Student: The target is an anti-sigma factor antagonist: MEAASRTGTPRVSRADRLSVETRPGRGPGTVVLTLDGELDHDTAEPLRDALETHSGVGRVVVDCSGLQFCDSTGLNLLLRARLRLLAAGGHVDLTGLRSPVDRIFEITGALKVFRVYEDVDAALAAPEA
The starting binder is a nanobody: EVQLVESGGGLVQAGGSLRLSCAASGFTVSEYVMGWYRQAPGKQRVVVASIISEDLILYANSVKGRFTISRDNAKNTVYLQMNSLKPEDTAVYYCARFKISGNGFSLSWGQGTQVTVSS

Structure prediction before any mutation:
């Protein structure tokens, strides 16, 4: 494939309702994934692909500030990515969770297992744990 | 009609065990995120354990290693095995179904079952 390359990683969307943008974070081994739209069983593939691509980095920060919906498939995907990175000594952190998505994380207990920040700047400024 | 009926609570000495059951009707438990929650007197109801999928289960740190959530799909029932019970575990325990459909969220609760752990 020869693409007219723009800066950053090309987005691949299997559904019109979710976009995932990848950019580097601060320092080596940190990647920021920015979500926009709705995450469910029909739209999960771009996020699954991005998380698999970066499963070897030290830290993935998922910016959820544009995430308007998340079902159990989306929740499962993020939790499994967290376990996978943690087993390799890394982390998946969340930022910008807002209603109603934060309620799904809260009522399932998932909110307490992630490191959660107000926004990407706060997450990138935090000391590595 | 969705119904969740908790049972198995009671009075038990510290260090003891109880098995809570949640009999569900009106839906199939394997199709939903299911959880156990508890509410101590004067406190907010908090999650204790959740089954997100068969091999993805979350526990509150305070019960990890002591409690086990499981389900029996043939009986349409969710269980909470509680071992090494502490007085701090005293609470009303609720079974819950989490449903995400269309653009909405809903949480269905049972009536709860009292667990009292004496020192």
């Amino acid at each position: 494939m020869e693409a007219a390359s723009r800066t950053g990683t090309p987005r691949v969307s299997r559904a019109d309702r979710l976009s995932v943008e990848t950019r580097p974070g601060r320092g080596p081994g940190t990647v920021v994934l920015t979500l926009d739209g709705e995450l469910d069983h029909d739209t999960a593939e771009p996020l699954r692909d991005a998380l698999e691509t970066h499963s070897g980095v030290g830290r993935v920060v998922v910016d959820c500030s544009g995430l308007q919906f998340c079902d159990s498939t989306g929740l499962n995907l993020l939790l499994r990515a967290r376990l996978r990175l943690l087993a390799a000594g890394g982390h998946v952190d969340l930022t910008g969770l807002r209603s109603p998505v934060d309620r799904i994380f809260e009522i399932t207990g998932a909110l307490k297992v992630f490191r959660v920040y107000e926004d990407v700047d706060a997450a990138l400024a935090a000391p590595e744990a | 009609e969705v119904q969740l009926v908790e049972s198995g609570g009671g009075l038990v000495q510290a260090g003891g065990s109880l098995r809570l059951s949640c009999a569900a009707s009106g839906f199939t438990v394997s199709e939903y995120v299911m959880g156990w929650y508890r509410q101590a007197p004067g406190k907010q109801r908090v999650v204790v354990a959740s089954i997100i999928s068969e091999d993805l289960i979350l526990y509150a740190n305070s019960v990890k290693g002591r409690f086990t959530i499981s389900r029996d799909n043939a009986k349409n029932t969710v269980y909470l095995q509680m071992n090494s019970l502490k007085p701090e575990d005293t609470a009303v325990y609720y079974c819950a179904r989490f449903k995400i459909s269309g653009n909405g969220f809903s949480l269905s609760w049972g009536q709860g079952t009292q667990v009292t752990v004496s020192s």
Where do they meet?

Tutor: Mostly on the target's helices. Numbering sequentially along each chain, the binder's CDR2 lies against target Leu75, Asn76, Leu79, Arg80, Thr108 and Ala110. CDR3 covers target Phe69, Asp71, Ser72, Ile104, Ile107 and Thr108, and framework Tyr37 also meets Ile107. All structures and outcomes here are computed predictions, untested by experiment.

Student: Does L56Q make the binder bind better?

Tutor: No, predicted binding is far worse. Binder Leu56 in CDR2 rests against target Asn76, Leu79 and Arg80, while glutamine yields no reliable pose. This patch probably prefers a nonpolar partner.

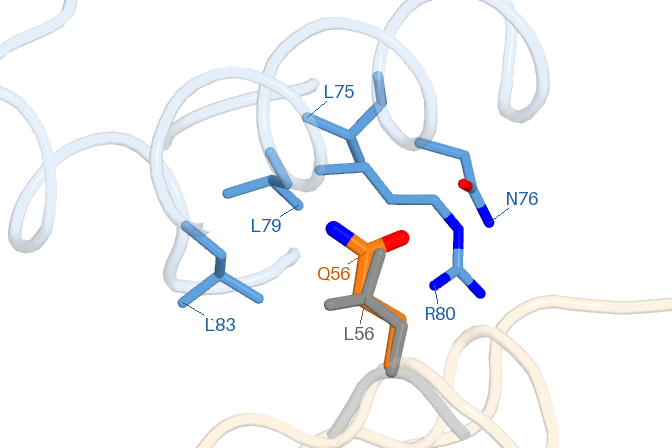
L56Q laid onto the earlier pose, with the old side chain gray, the new one orange, and target residues including Asn76, Leu79 and Arg80 blue. In every panel, a dashed line is a polar contact in that particular model; only those that persist from model to model count as bonds in the text.

Student: Imagine changing the running best only by L58V. How would affinity compare?

Tutor: Predicted affinity is far lower. Binder Leu58 in CDR2 touches target Leu79 and Ala110, and with valine the complex becomes uncertain. Valine is also hydrophobic, but may be too short.

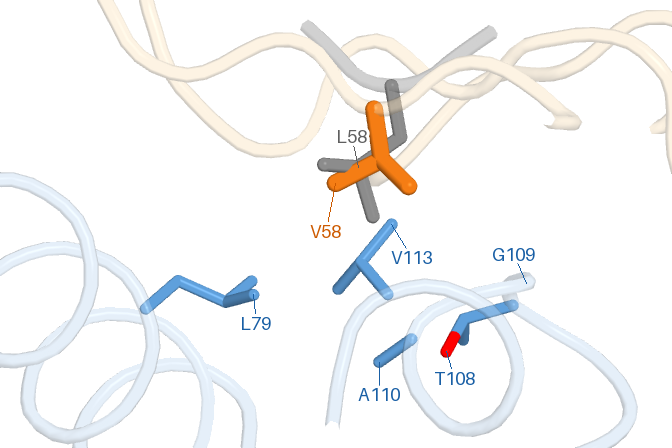
L58V beside target Leu79, Ala110 and Val113.

Student: Would you keep N103R or drop it?

Tutor: Keep it; predicted binding improves, making this the running best. Binder Asn103 in CDR3 only grazes target Phe69, whereas arginine forms a salt bridge with target Glu38. Its length and positive charge plausibly explain the gain. Binder Leu58 also picks up target Gly109.

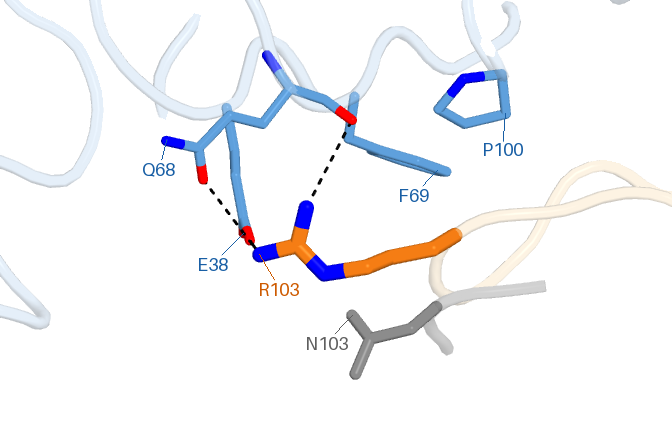
N103R near target Glu38 and Phe69.

Student: Would L58A bind better or worse than the running best?

Tutor: Far worse, by prediction. Binder Leu58 now nestles among target Leu79, Gly109, Ala110 and Val113, and the alanine candidate cannot be placed with confidence. As with valine, shortening probably leaves that hollow underfilled.

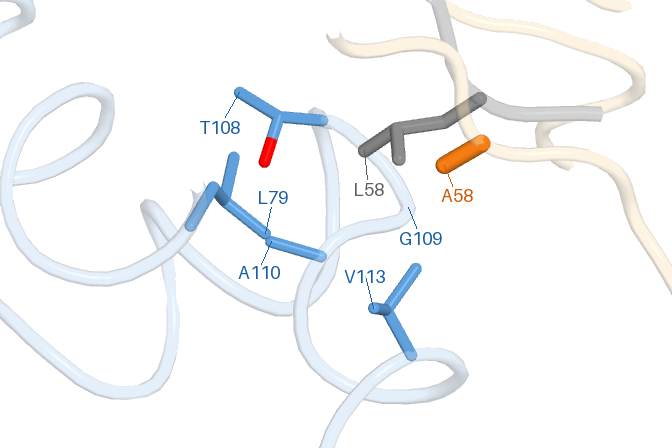
L58A beside target Leu79, Gly109, Ala110 and Val113.

Student: Tell me whether L56R affects binding.

Tutor: It seems to: modelled binding weakens sharply. Binder Leu56 lies against target Asn76, Leu79, Arg80 and Leu83, while arginine gives no dependable pose. A positive charge beside Arg80 and two leucines is likely unwelcome.

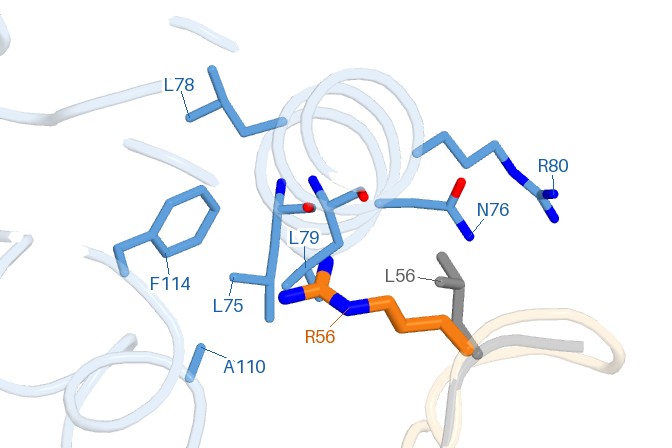
L56R laid onto the earlier pose, near target Asn76, Leu79 and Arg80.

Student: Does F98Y improve binding?

Tutor: No, it is predicted to bind far worse. Binder Phe98 in CDR3 presses on target Ile107 and Thr108, and with tyrosine the arrangement is uncertain. The added hydroxyl may be costly to bury.

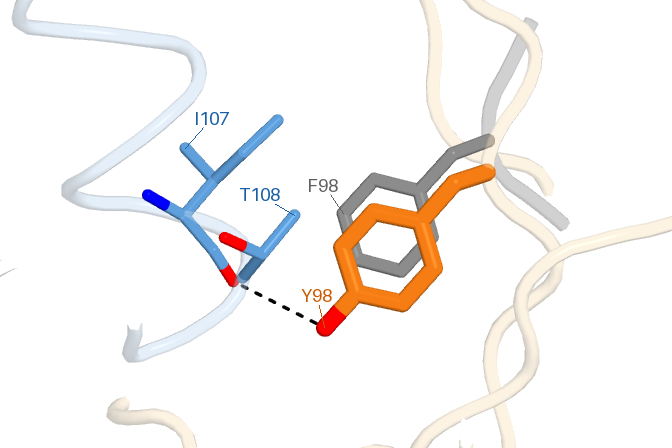
F98Y beside target Ile107 and Thr108.

Student: Suppose the only edit is G102L. How would affinity compare?

Tutor: Predicted affinity is roughly unchanged, so glycine stays. Binder Gly102 in CDR3 hardly reaches target Phe69. Leucine does settle against it, but binder Leu58 loses target Gly109 and Val113, perhaps cancelling the benefit.

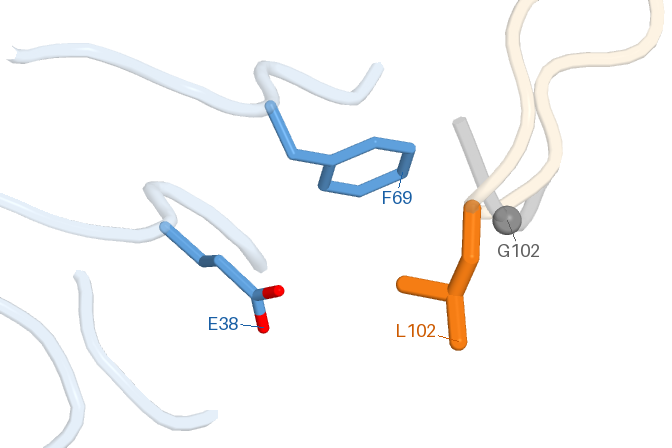
G102L near target Glu38 and Phe69.

Student: Keep or drop F105E?

Tutor: Drop it; predicted binding suffers. Binder Phe105 in CDR3 covers the target's Arg103, Ile104 and Ile107. Glutamate finds no lasting contact, even with that arginine, and binder Leu58 loses target Leu79, Gly109 and Val113. The ring's broad nonpolar face seems more useful here than a complementary charge.

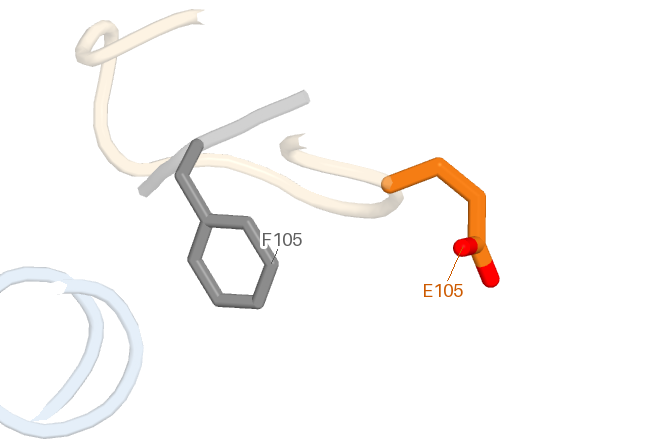
F105E with the old binder laid onto the new pose and no target residue close enough to draw.

Student: Would L56I bind better or worse?

Tutor: Better, by prediction, and it joins the running best. Binder Leu56 touches target Asn76, Leu79, Arg80 and Leu83, while isoleucine keeps only Leu79 and Arg80, and binder Leu58 loses target Gly109. The position stays aliphatic, but the contacts don't explain the gain.

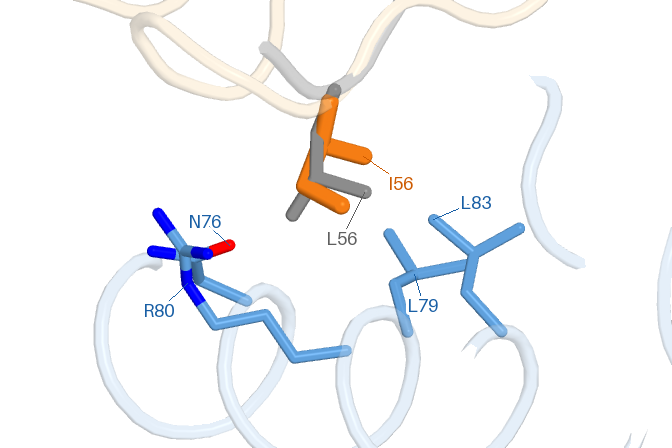
L56I beside target Asn76, Leu79, Arg80 and Leu83.

Student: Tell me whether L107H matters.

Tutor: It seems to: predicted binding weakens. The binder's Leu107 in CDR3 leans on the target's Ile107, which histidine only brushes. A polar ring is probably a poorer match for that hydrocarbon side chain.

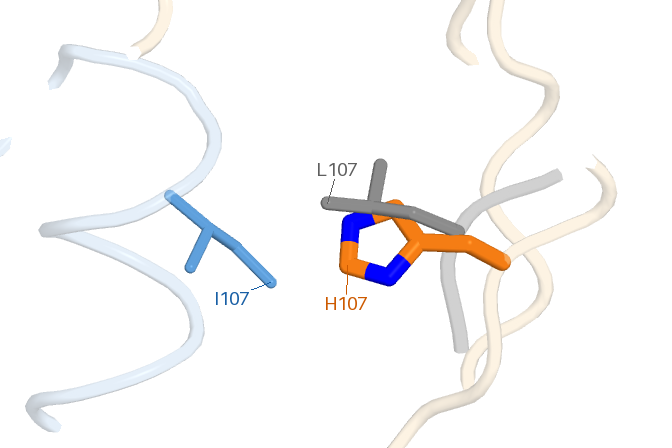
L107H beside target Ile107.

Student: Does S50N make it bind better?

Tutor: No, computed binding is far worse. Binder Ser50 in CDR2 hydrogen-bonds to the backbone of target Thr108, whereas asparagine leaves the pose unresolved. Asparagine can form hydrogen bonds too, so space may be the limit.

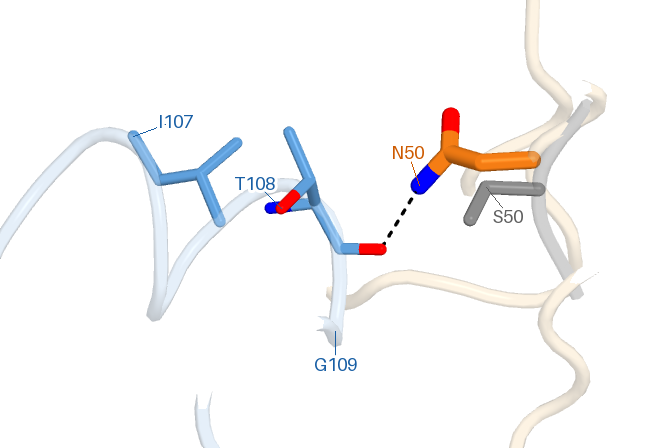
S50N near target Ile107, Thr108 and Gly109.

Student: Imagine the running best with just L107F. How would affinity compare?

Tutor: Expected affinity is lower. Like binder Leu107, phenylalanine contacts target Ile107. The salt bridge from binder Arg103 to target Glu38, which comes and goes between models, reappears, but binder Ile100 loses target Ile104. The larger ring may disturb how CDR3 sits.

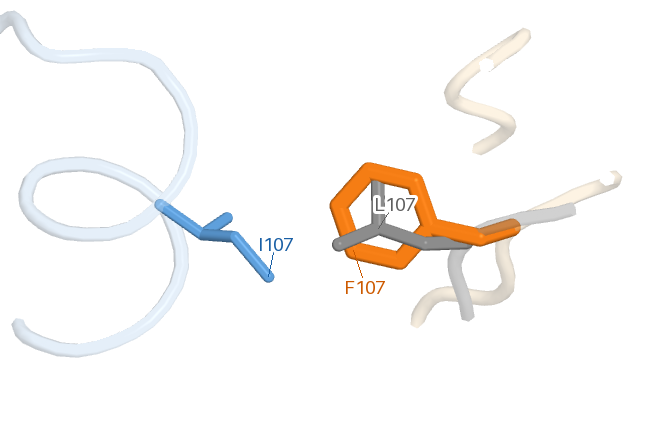
L107F beside target Ile107.

Student: Would you keep or drop F98Y, now that the binder has Ile56?

Tutor: Drop it; predicted binding again suffers badly. Binder Phe98 contacts target Ile104, Ile107 and Thr108, and tyrosine loses Thr108. Binder Val47 picks up that threonine and binder Arg103 regains target Glu38, but neither rescues the candidate. The hydroxyl again looks poorly tolerated.

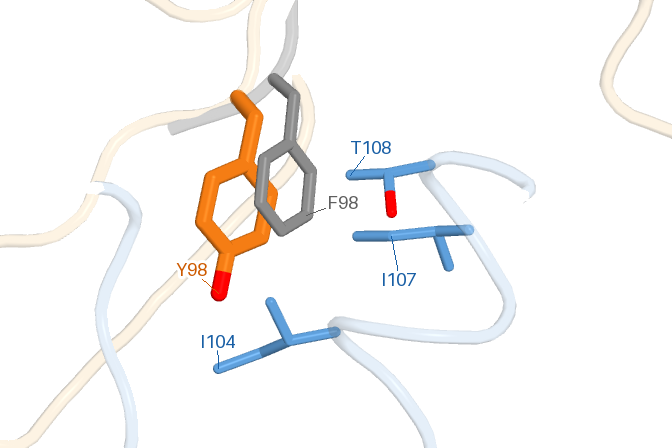
F98Y beside target Ile104, Ile107 and Thr108.

Student: Would S50K bind better or worse?

Tutor: Far worse, in the prediction. Binder Ser50 bonds to the backbone of target Thr108, while lysine gives no trustworthy pose. Together with asparagine, this suggests room for only a small side chain.

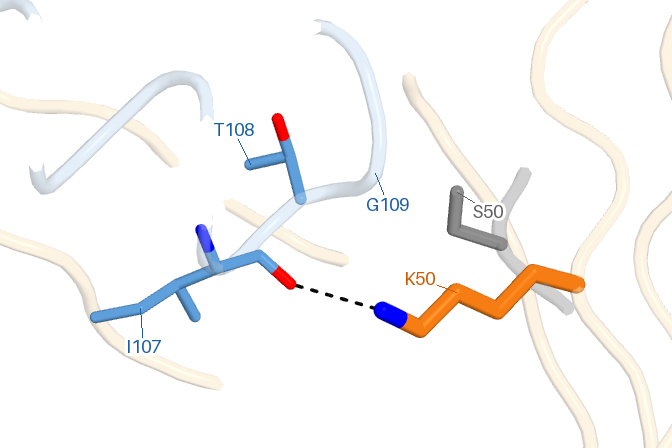
S50K near target Ile107, Thr108 and Gly109.

Student: Tell me whether V33I affects binding.

Tutor: It seems to: predicted binding improves, and the edit is carried forward. Binder Val33 in CDR1 only skims target Ser72 and Thr108, whereas isoleucine sits against Thr108. Its extra carbon plausibly closes a small gap.

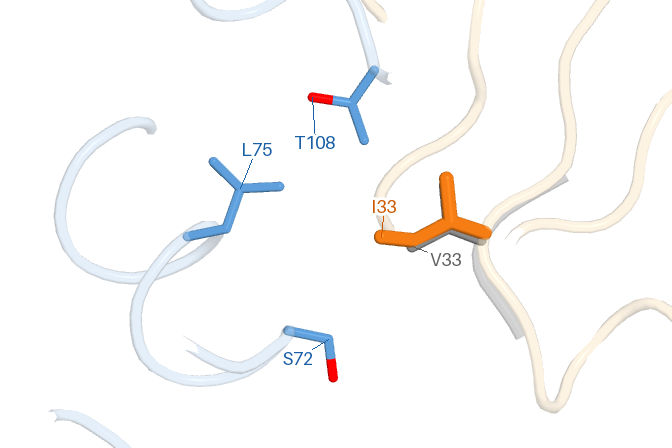
V33I near target Ser72, Leu75 and Thr108.

Student: Does I56H improve binding?

Tutor: No, modelled binding is far worse. Binder Ile56 contacts target Leu79 and Arg80. Histidine keeps both and adds Leu83, while binder Ile33 gains target Ser72, so contacts alone don't explain the drop. As with glutamine and arginine, polarity is the likely problem.

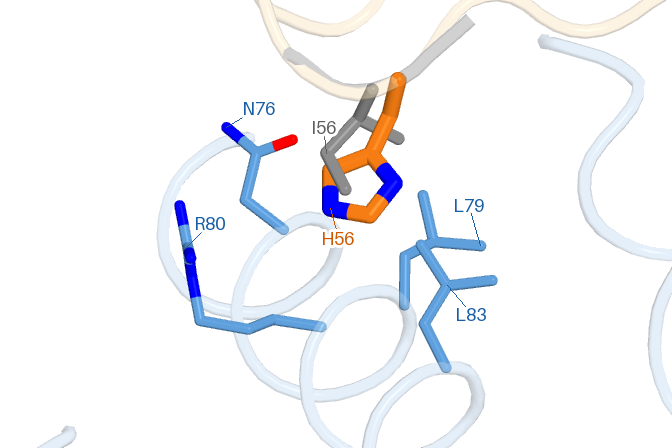
I56H beside target Leu79, Arg80 and Leu83.

Student: Picture a candidate differing only by S53M. How would affinity compare?

Tutor: Predicted affinity is lower. Binder Ser53 in CDR2 hydrogen-bonds to target Asn76, while methionine merely rests against it and Ser72. Binder Ile33 gains target Ser72, but binder Ile52 loses target Leu79. The new packing apparently cannot replace the hydrogen bond.

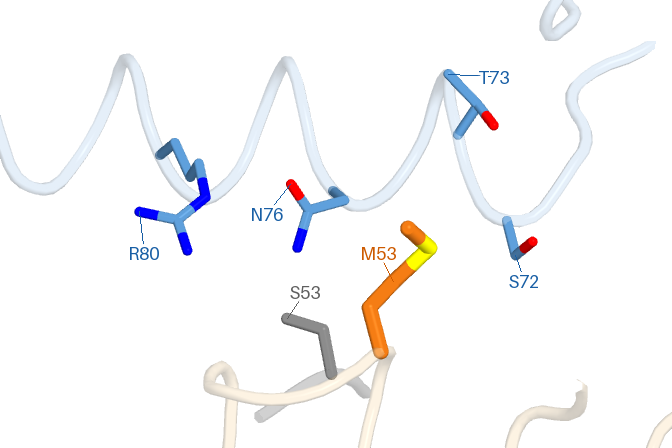
S53M near target Ser72 and Asn76.

Student: Would you keep I100F or drop it?

Tutor: Keep it; predicted binding improves. Binder Ile100 in CDR3 touches target Phe69, Asp71 and Ser72. Phenylalanine trades Phe69 for Ile104, and binder Leu58 regains target Gly109. The ring may better span the space between target Ser72 and Ile104.

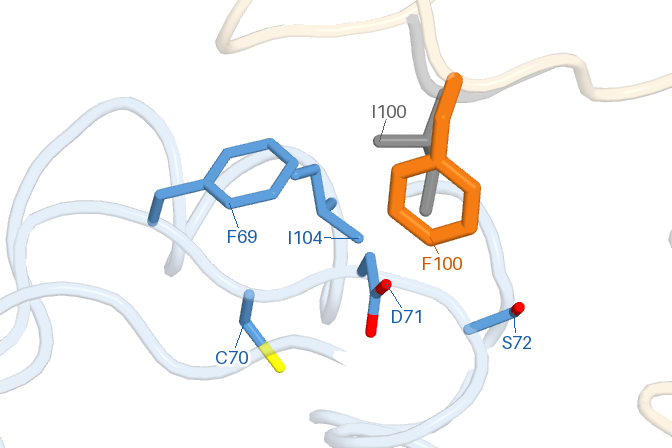
I100F among target Phe69, Asp71, Ser72 and Ile104.

Student: Which design is best overall?

Tutor: The one carrying V33I+L56I+I100F+N103R, predicted to bind far better than the start, with a confidently modelled interface: EVQLVESGGGLVQAGGSLRLSCAASGFTVSEYIMGWYRQAPGKQRVVVASIISEDIILYANSVKGRFTISRDNAKNTVYLQMNSLKPEDTAVYYCARFKFSGRGFSLSWGQGTQVTVSS

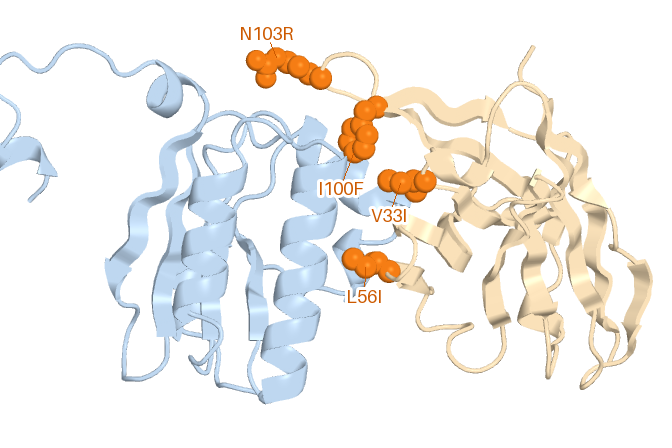
The final complex, with the target pale blue, the binder pale orange and side chains that differ from the start as orange spheres.

Student: What does this target want from a binder?

Tutor: The predictions favor closely fitted nonpolar side chains on two patches. Around target Leu79, they favor an aliphatic residue at binder position 56, preferably isoleucine, and leucine's reach at 58. Around target Ile104, Ile107 and Thr108, they favor binder Phe98, Phe100 and Phe105, with Ile33 and Leu107 alongside.

Polar contacts complete the modelled interface. Binder Ser50 bonds to the target's backbone, Ser53 to target Asn76, and Arg103 pairs with target Glu38. Binder Tyr37 bonds to the backbone of target Ile107 and binder Asp55 pairs with target Arg80, though no edit tests either.

On the binder, the predictions argue against polar or charged residues at 56, shorter ones at 58, larger ones at 50 or 53, a hydroxyl on the ring at 98, glutamate at 105 and rings at 107.